Scientist: The target is the DUF2845 domain-containing protein from Marinobacterium stanieri, possibly just one domain of it: MRLVTAVSTAILAAAVSLPATAASVRIDNKIISTGKPASELSSLGRRTYSEMGRVCKRPSNSSCSDSRSGWGRIYQFSKDGRSFTAHVYDGTIVYIKENR

The starting antibody Fv, with heavy chain (HC) and light chain (LC) each numbered sequentially, is: VH: DVQLQESGPSLVKPSQTLSLTCSVTGDSISRTPWSWIRKFPGNRLEYMGYVYDERYKVYNPSLKSRISITRDTSKNQYYLDLNSVTTEDTATYYCANYGLEYWGQGTLVTVSA VL: DIVLTQSPATLSVTPGNSVSLSCRASQSVIDELHWYQQKSHESPRLLIKFASQRESGIPSRFSGSGSGTDFTLSINSVETEDFGMYFCQQGLLNPRTFGGGTKLEIK

Here is the predicted structure of the unmutated complex.
């Protein structure tokens, strides 16, 4: 029983190599996530900042290697006293967070 | 104070490679990407692509098999090579910075037998 | 690709009158829509960036508005130096694309 439970837990833990969960923010009953079209960023309010720069080509919770980086957009948005940072590559949200 | 100047042949035969040079003064080409754009007869503009370095290049998918954009930072120049041209590639070619704020004067390239 | 449709294709105007030029995107570009002027034998000149932000040195008679898919360039009291081609350009999705242009000509 305990060995089967431990093996099952270890097997599940070892067998669970889940892909990284998409980063997301919640606002106004919506969840805006990496991997979604950049047009969804309009829900974060007014764009207050835009910069061209290096961003990940694919959704990421953190930095990525140079070979997986490309030139994209770094945005900030503001709504109702809240502030958000998003990176966009080729029309796709590749990074998103609420600023604190 | 940034200036861009295109140079290269004004006439290219079909099936040949169109090769252009952009010379940049007033800024270093190593810091940001640099673009090529063309304008067809009839006033249609097409963004062709950009180069930052060998790893960071983006080409218009319509040209991907035929286009190469490269640079030489020691000369502060970047280059367009367009392979296997046809008469449909007749256009005025512009170089520009990544933000499309500064443009060269443009050079007309005619593709004709 | 994002298609930008400009209308009208040609706009004839008497100097001193005001005009509006339309640009419609096939999908939302948020506010990554920029306006260029190109006169005969010249390179394109950036007028308006991010839908509504006038570039430094551009006369105040030029203004831009819109977001999402529908954008407008307005020229109040057109001057003779304003005649030429006007293009919109989206910077959100690769490849970057231009509208087909509006020719502004003297009536």

How does it sit?

Colleague: Every structure and binding effect here is computed, not measured. HC Thr32, Pro33 and Tyr52 gather around target Trp71, and HC Tyr98 meets target Met52. LC Asp31 and Glu32 form salt bridges with target Arg47 and Arg73, respectively. LC Ile30 rests on a target helix, while LC CDR3 follows the target loop at Asp90 and Gly91.

Scientist: How does LC N94S stack up against the starting design?

Colleague: Far behind it in predicted binding. LC Asn94 makes a backbone hydrogen bond to target Asp90. Serine keeps that backbone, yet no reliable pose emerges, so the side chain probably matters too.

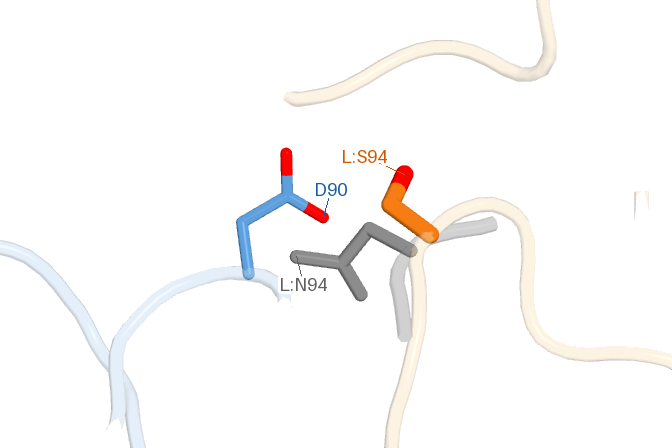
LC N94S beside target Asp90, with the old side chain gray, the new one orange and target residues blue. In every panel, a dashed line is a polar contact in that particular model; the discussion ignores those that don't recur across predictions.

Scientist: Does binding survive LC D31N with LC E32L?

Colleague: No, it is predicted to weaken sharply, with no dependable pose. The changes remove the acids pairing with target Arg47 and Arg73, and leucine cannot replace the hydrogen bond to target Tyr75. Their individual costs are unknown.

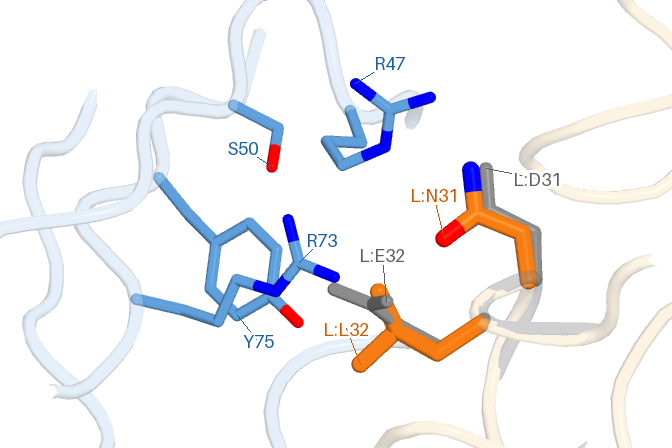
LC D31N and E32L overlaid on the earlier pose, near target Arg47, Arg73 and Tyr75.

Scientist: Verdict on HC Y50F plus LC S28L?

Colleague: Strongly detrimental, by prediction. HC Tyr50 only grazes target Trp71, as LC Ser28 does target Ser39. Losing such faint contacts hardly explains why the placement becomes uncertain.

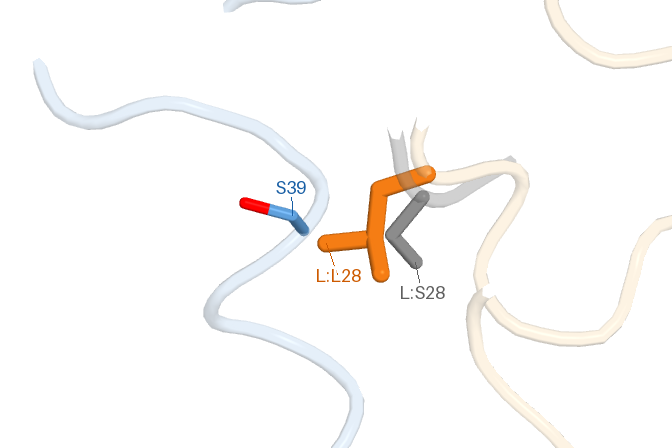
LC S28L beside target Ser39.

Scientist: How do LC D31G and LC N94R together compare?

Colleague: Far behind in the modelling, without a trustworthy pose. Glycine gives up the salt bridge to target Arg47. Arginine could in principle pair with target Asp90, but nothing shows it compensating.

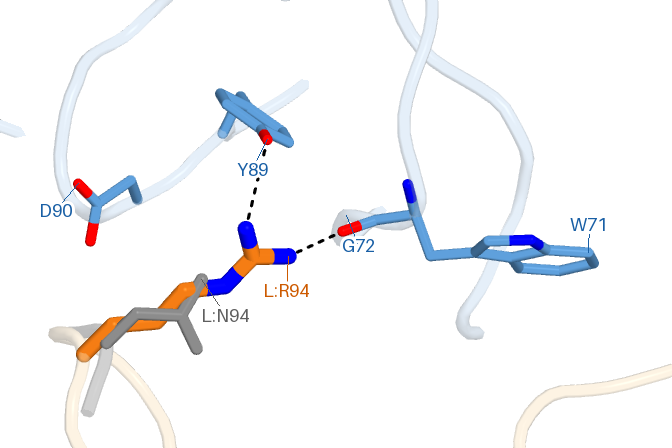
LC N94R near target Trp71, Tyr89 and Asp90.

Scientist: Does binding hold up under HC Y56W and LC I30N?

Colleague: No, it is expected to fall steeply, and the pose is unresolved. Tryptophan enlarges a residue that merely brushes target Asp66, Ser67 and Trp71. Asparagine puts a polar group where isoleucine lies against target Ala38 and Ser39. Either could be responsible.

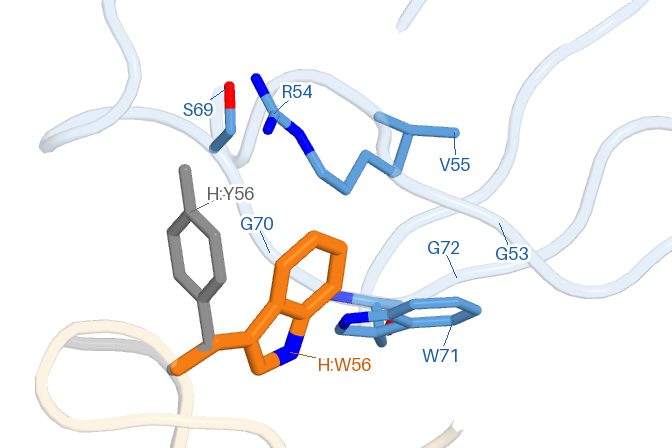
HC Y56W overlaid on the earlier pose, near target Arg54, Ser69 and Trp71.

Scientist: Verdict on LC I30L?

Colleague: Beneficial in the predictions, so it carries forward. Leucine keeps the contacts with target Ala38 and Ser39 and also reaches Ser42. It is just as hydrophobic but branches farther from the backbone, which seems to suit this helix.

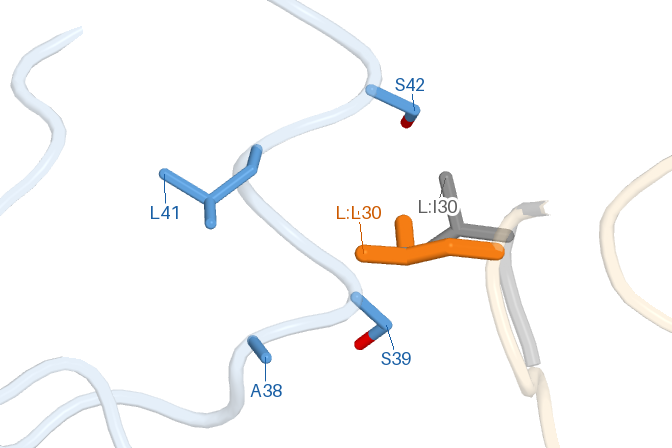
LC I30L with target Ala38, Ser39, Leu41 and Ser42.

Scientist: How does LC F50Y stack up against the best design so far?

Colleague: Far behind on computed binding. Phenylalanine lies against target Arg47 and Ser50. Tyrosine keeps the first contact, loses the second and hydrogen-bonds to target Arg73. An extra hydrogen bond is no guarantee of improvement.

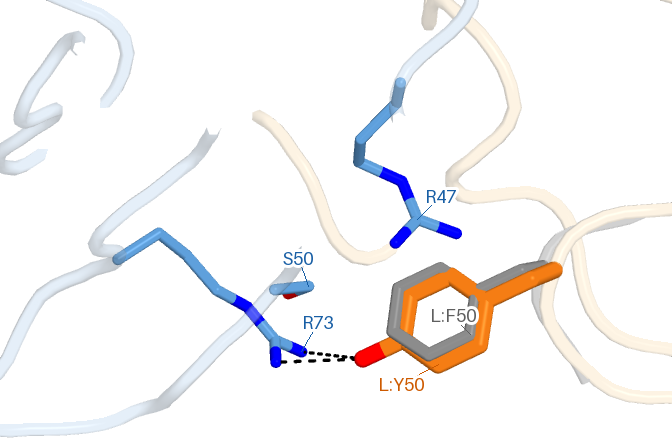
LC F50Y with target Arg47, Ser50 and Arg73.

Scientist: Does binding survive HC Y52Q with LC E32Y?

Colleague: No, the predicted loss is large, and no convincing pose remains. In the best design so far, HC Tyr52 touches target Trp71 and hydrogen-bonds to target Arg54. Glutamine removes that ring, while LC Tyr32 lacks the charge to pair with target Arg73.

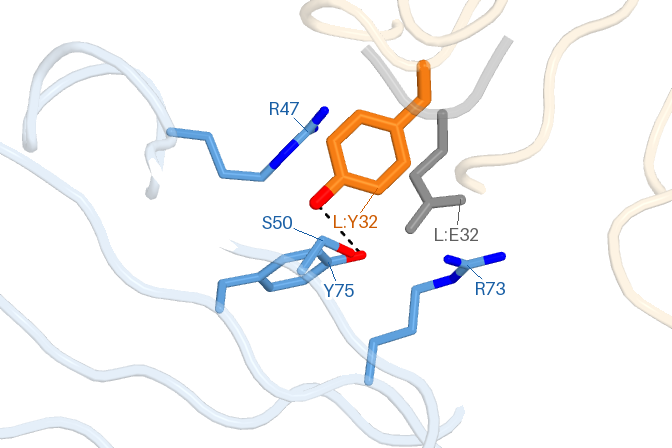
LC E32Y near target Arg47, Arg73 and Tyr75.

Scientist: Verdict on HC Y56L together with LC F50Y?

Colleague: Beneficial, as modelled, and both are kept. HC Tyr56 contacts target Asp66 and Ser69; leucine instead settles against target Gly70 and Trp71. LC Tyr50 now rests on target Ser50, and HC Tyr52 lets go of target Arg54. Since F50Y alone fares badly, leucine makes the difference in this background, plausibly through hydrophobic contact with the tryptophan.

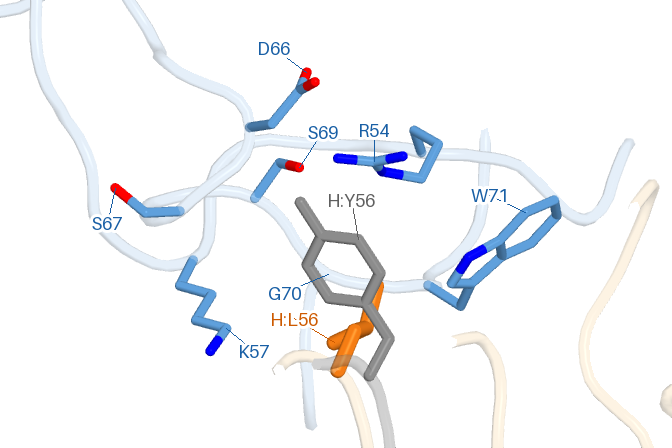
HC Y56L near target Asp66, Ser69, Gly70 and Trp71.

Scientist: Where does LC P95V with LC R96Q stand?

Colleague: Far ahead in predicted binding, and both carry forward. LC Arg96 holds a positive charge close to target Arg73, and neutral glutamine probably relieves the repulsion. Neither new residue steadily touches the target, but HC Tyr98 gains a hydrogen bond to target Arg73, and LC Asn94 gains one to target Tyr89. LC Leu93 loses contact with target Gly91. Valine may also reshape the loop, so the credit belongs to the pair.

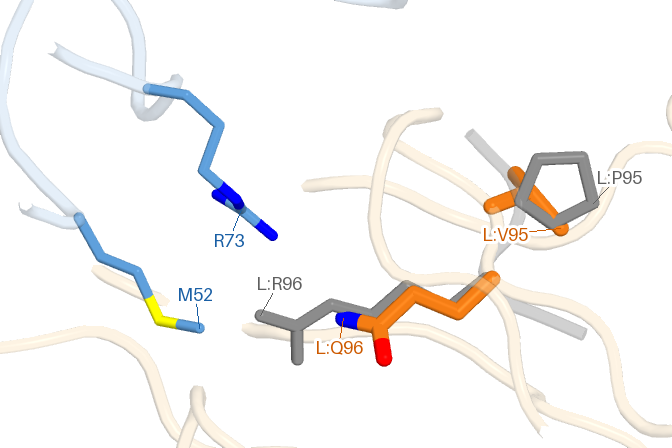
LC P95V and R96Q near target Met52 and Arg73.

Scientist: Does binding come through LC E32K and LC G91R intact?

Colleague: No, it is predicted to drop heavily. LC Glu32 and the backbone of LC Gly91 both engage target Arg73, so two positive replacements likely repel it. The antibody adopts a different pose, with the lysine on target Tyr49 and the arginine paired with target Glu51.

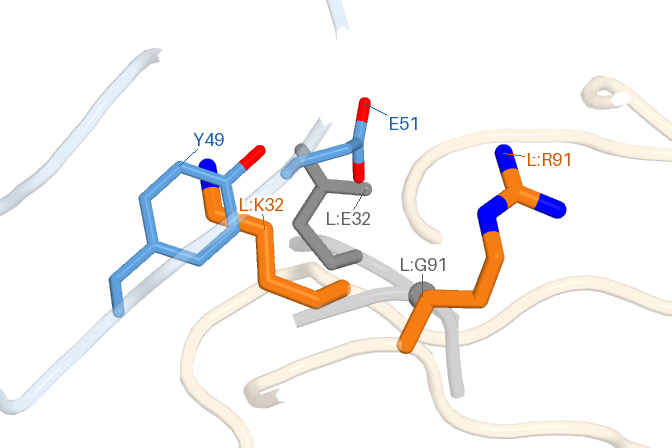
LC E32K and G91R near target Tyr49 and Glu51, with the earlier binder superimposed.

Scientist: Verdict on HC Y52D plus LC D31E?

Colleague: Detrimental, according to the predictions. Aspartate gains a salt bridge to target Arg54 and a hydrogen bond to target Trp71, but sacrifices the ring packing there. The longer LC Glu31 keeps the salt bridge to target Arg47 without packing against it. The lost packing may outweigh the polar gains.

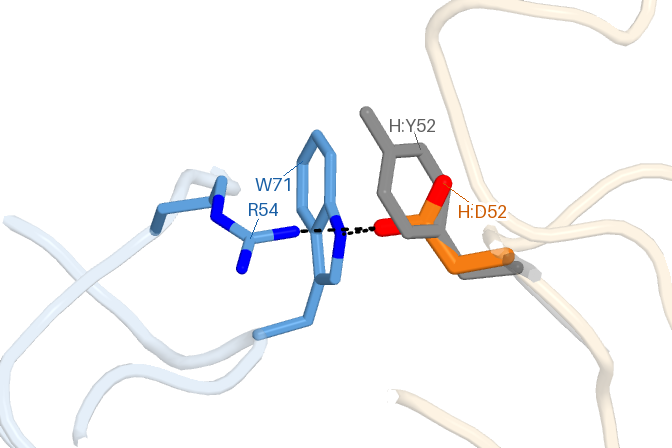
HC Y52D with target Arg54 and Trp71.

Scientist: How does HC Y50G with LC L92Y compare with the best design so far?

Colleague: Far behind, as computed. Glycine removes a ring at the edge of target Trp71. LC Tyr92 keeps leucine's contacts and adds hydrogen bonds to the target backbone at Ala38, Ser39 and Gly91, while HC Asp53 pairs with target Arg54. However, HC Tyr98 loses its bond to target Arg73, HC Leu56 leaves target Arg54, and LC Leu30 leaves target Leu41. The interface seems to shift at a net cost.

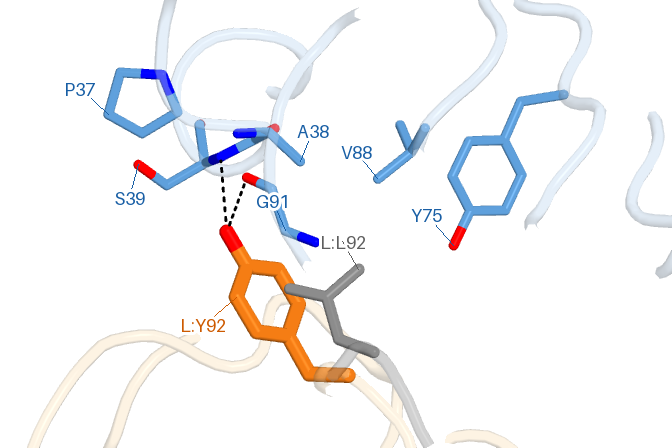
LC L92Y near target Ala38, Ser39 and Gly91.

Scientist: Does binding survive HC Y98H and LC L30P?

Colleague: No, it is expected to weaken greatly. Histidine keeps target Met52 but misses Trp71 and Arg73, perhaps for lack of reach. Proline retains only Ser39 on the target helix. LC Asp31 and Leu92 also lose packing, so both chains give up contact.

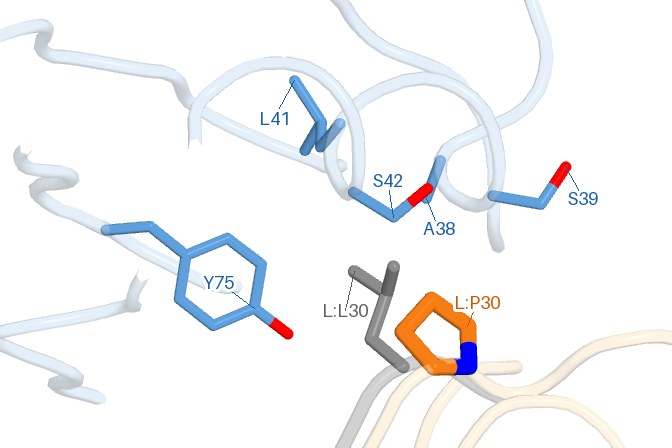
LC L30P with target Ala38, Ser39, Leu41 and Ser42.

Scientist: Verdict on HC P33S?

Colleague: Detrimental in the model. Serine still touches target Trp71, and HC Tyr50 joins it, but LC Asp31 stops packing against target Arg47. Proline's rigid, nonpolar ring may be the better partner for tryptophan.

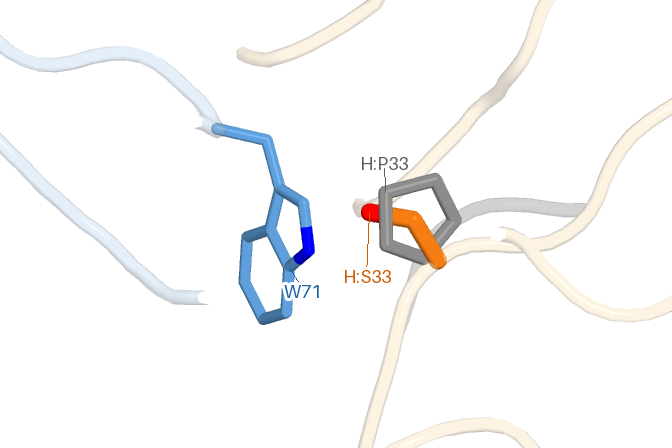
HC P33S beside target Trp71.

Scientist: How does LC N94H stack up?

Colleague: Behind in predicted binding. Histidine preserves the packing on target Tyr89 and Asp90 and the backbone bond, but trades the hydrogen bond to Tyr89 for one to the target's Trp71 backbone. HC Tyr98 loses its bond to target Arg73, and HC Leu56 its contact with target Arg54. Asparagine's amide seems the more exact fit.

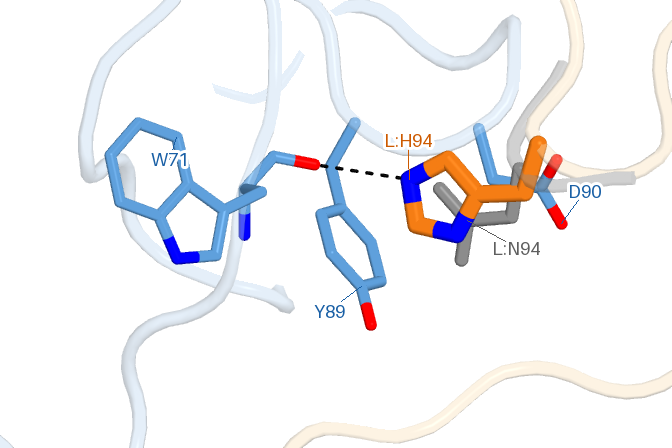
LC N94H with target Trp71, Tyr89 and Asp90.

Scientist: Does binding stay intact with HC Y52M?

Colleague: No, it is predicted to weaken. Methionine still meets target Trp71, but HC Leu56 slips off target Arg54 and LC Leu30 off target Ser42. A flexible side chain may brace this site less well than an aromatic ring.

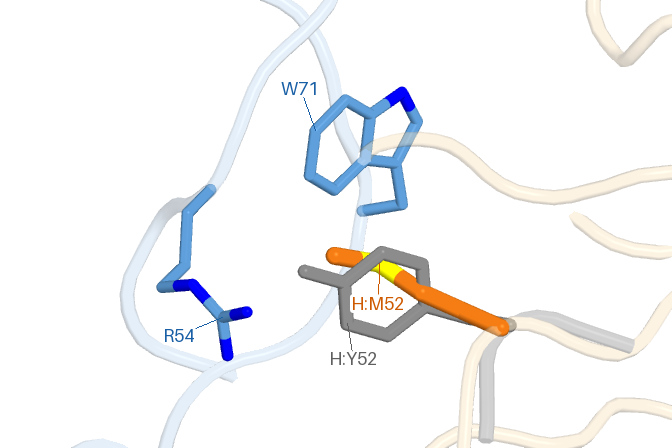
HC Y52M with target Arg54 and Trp71.

Scientist: Which design is best overall?

Colleague: The one combining HC Y56L with LC I30L, F50Y, P95V and R96Q. It has a confidently modelled interface and is predicted to bind far better than the start. Its sequence is: VH: DVQLQESGPSLVKPSQTLSLTCSVTGDSISRTPWSWIRKFPGNRLEYMGYVYDERLKVYNPSLKSRISITRDTSKNQYYLDLNSVTTEDTATYYCANYGLEYWGQGTLVTVSA VL: DIVLTQSPATLSVTPGNSVSLSCRASQSVLDELHWYQQKSHESPRLLIKYASQRESGIPSRFSGSGSGTDFTLSINSVETEDFGMYFCQQGLLNVQTFGGGTKLEIK

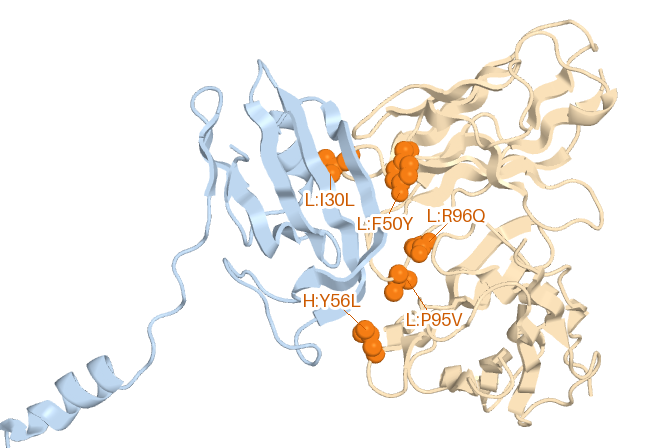
The final complex, with the target pale blue, the binder pale orange and the changed side chains as orange spheres.

Scientist: What does this target want from a binder?

Colleague: The predictions favor surrounding target Trp71 with rings and hydrophobic side chains: HC Pro33, Tyr52, Leu56 and Tyr98. They favor acids at LC 31 and 32 facing target Arg47 and Arg73, with HC Tyr98 and the backbone of LC Gly91 also bonding to Arg73. Leucine at LC 30 suits the target helix, and asparagine at LC 94 suits target Tyr89 and Asp90. LC Val95 and Gln96 are favored as a pair, whereas LC Tyr50 is supported only alongside HC Leu56.

They argue against positive charge near target Arg73, against stripping the LC acids, and against trading snug packing for extra polar bonds. The evidence on the acids, like much of the rest, comes from paired changes, so it is firmer for combinations than for individual residues.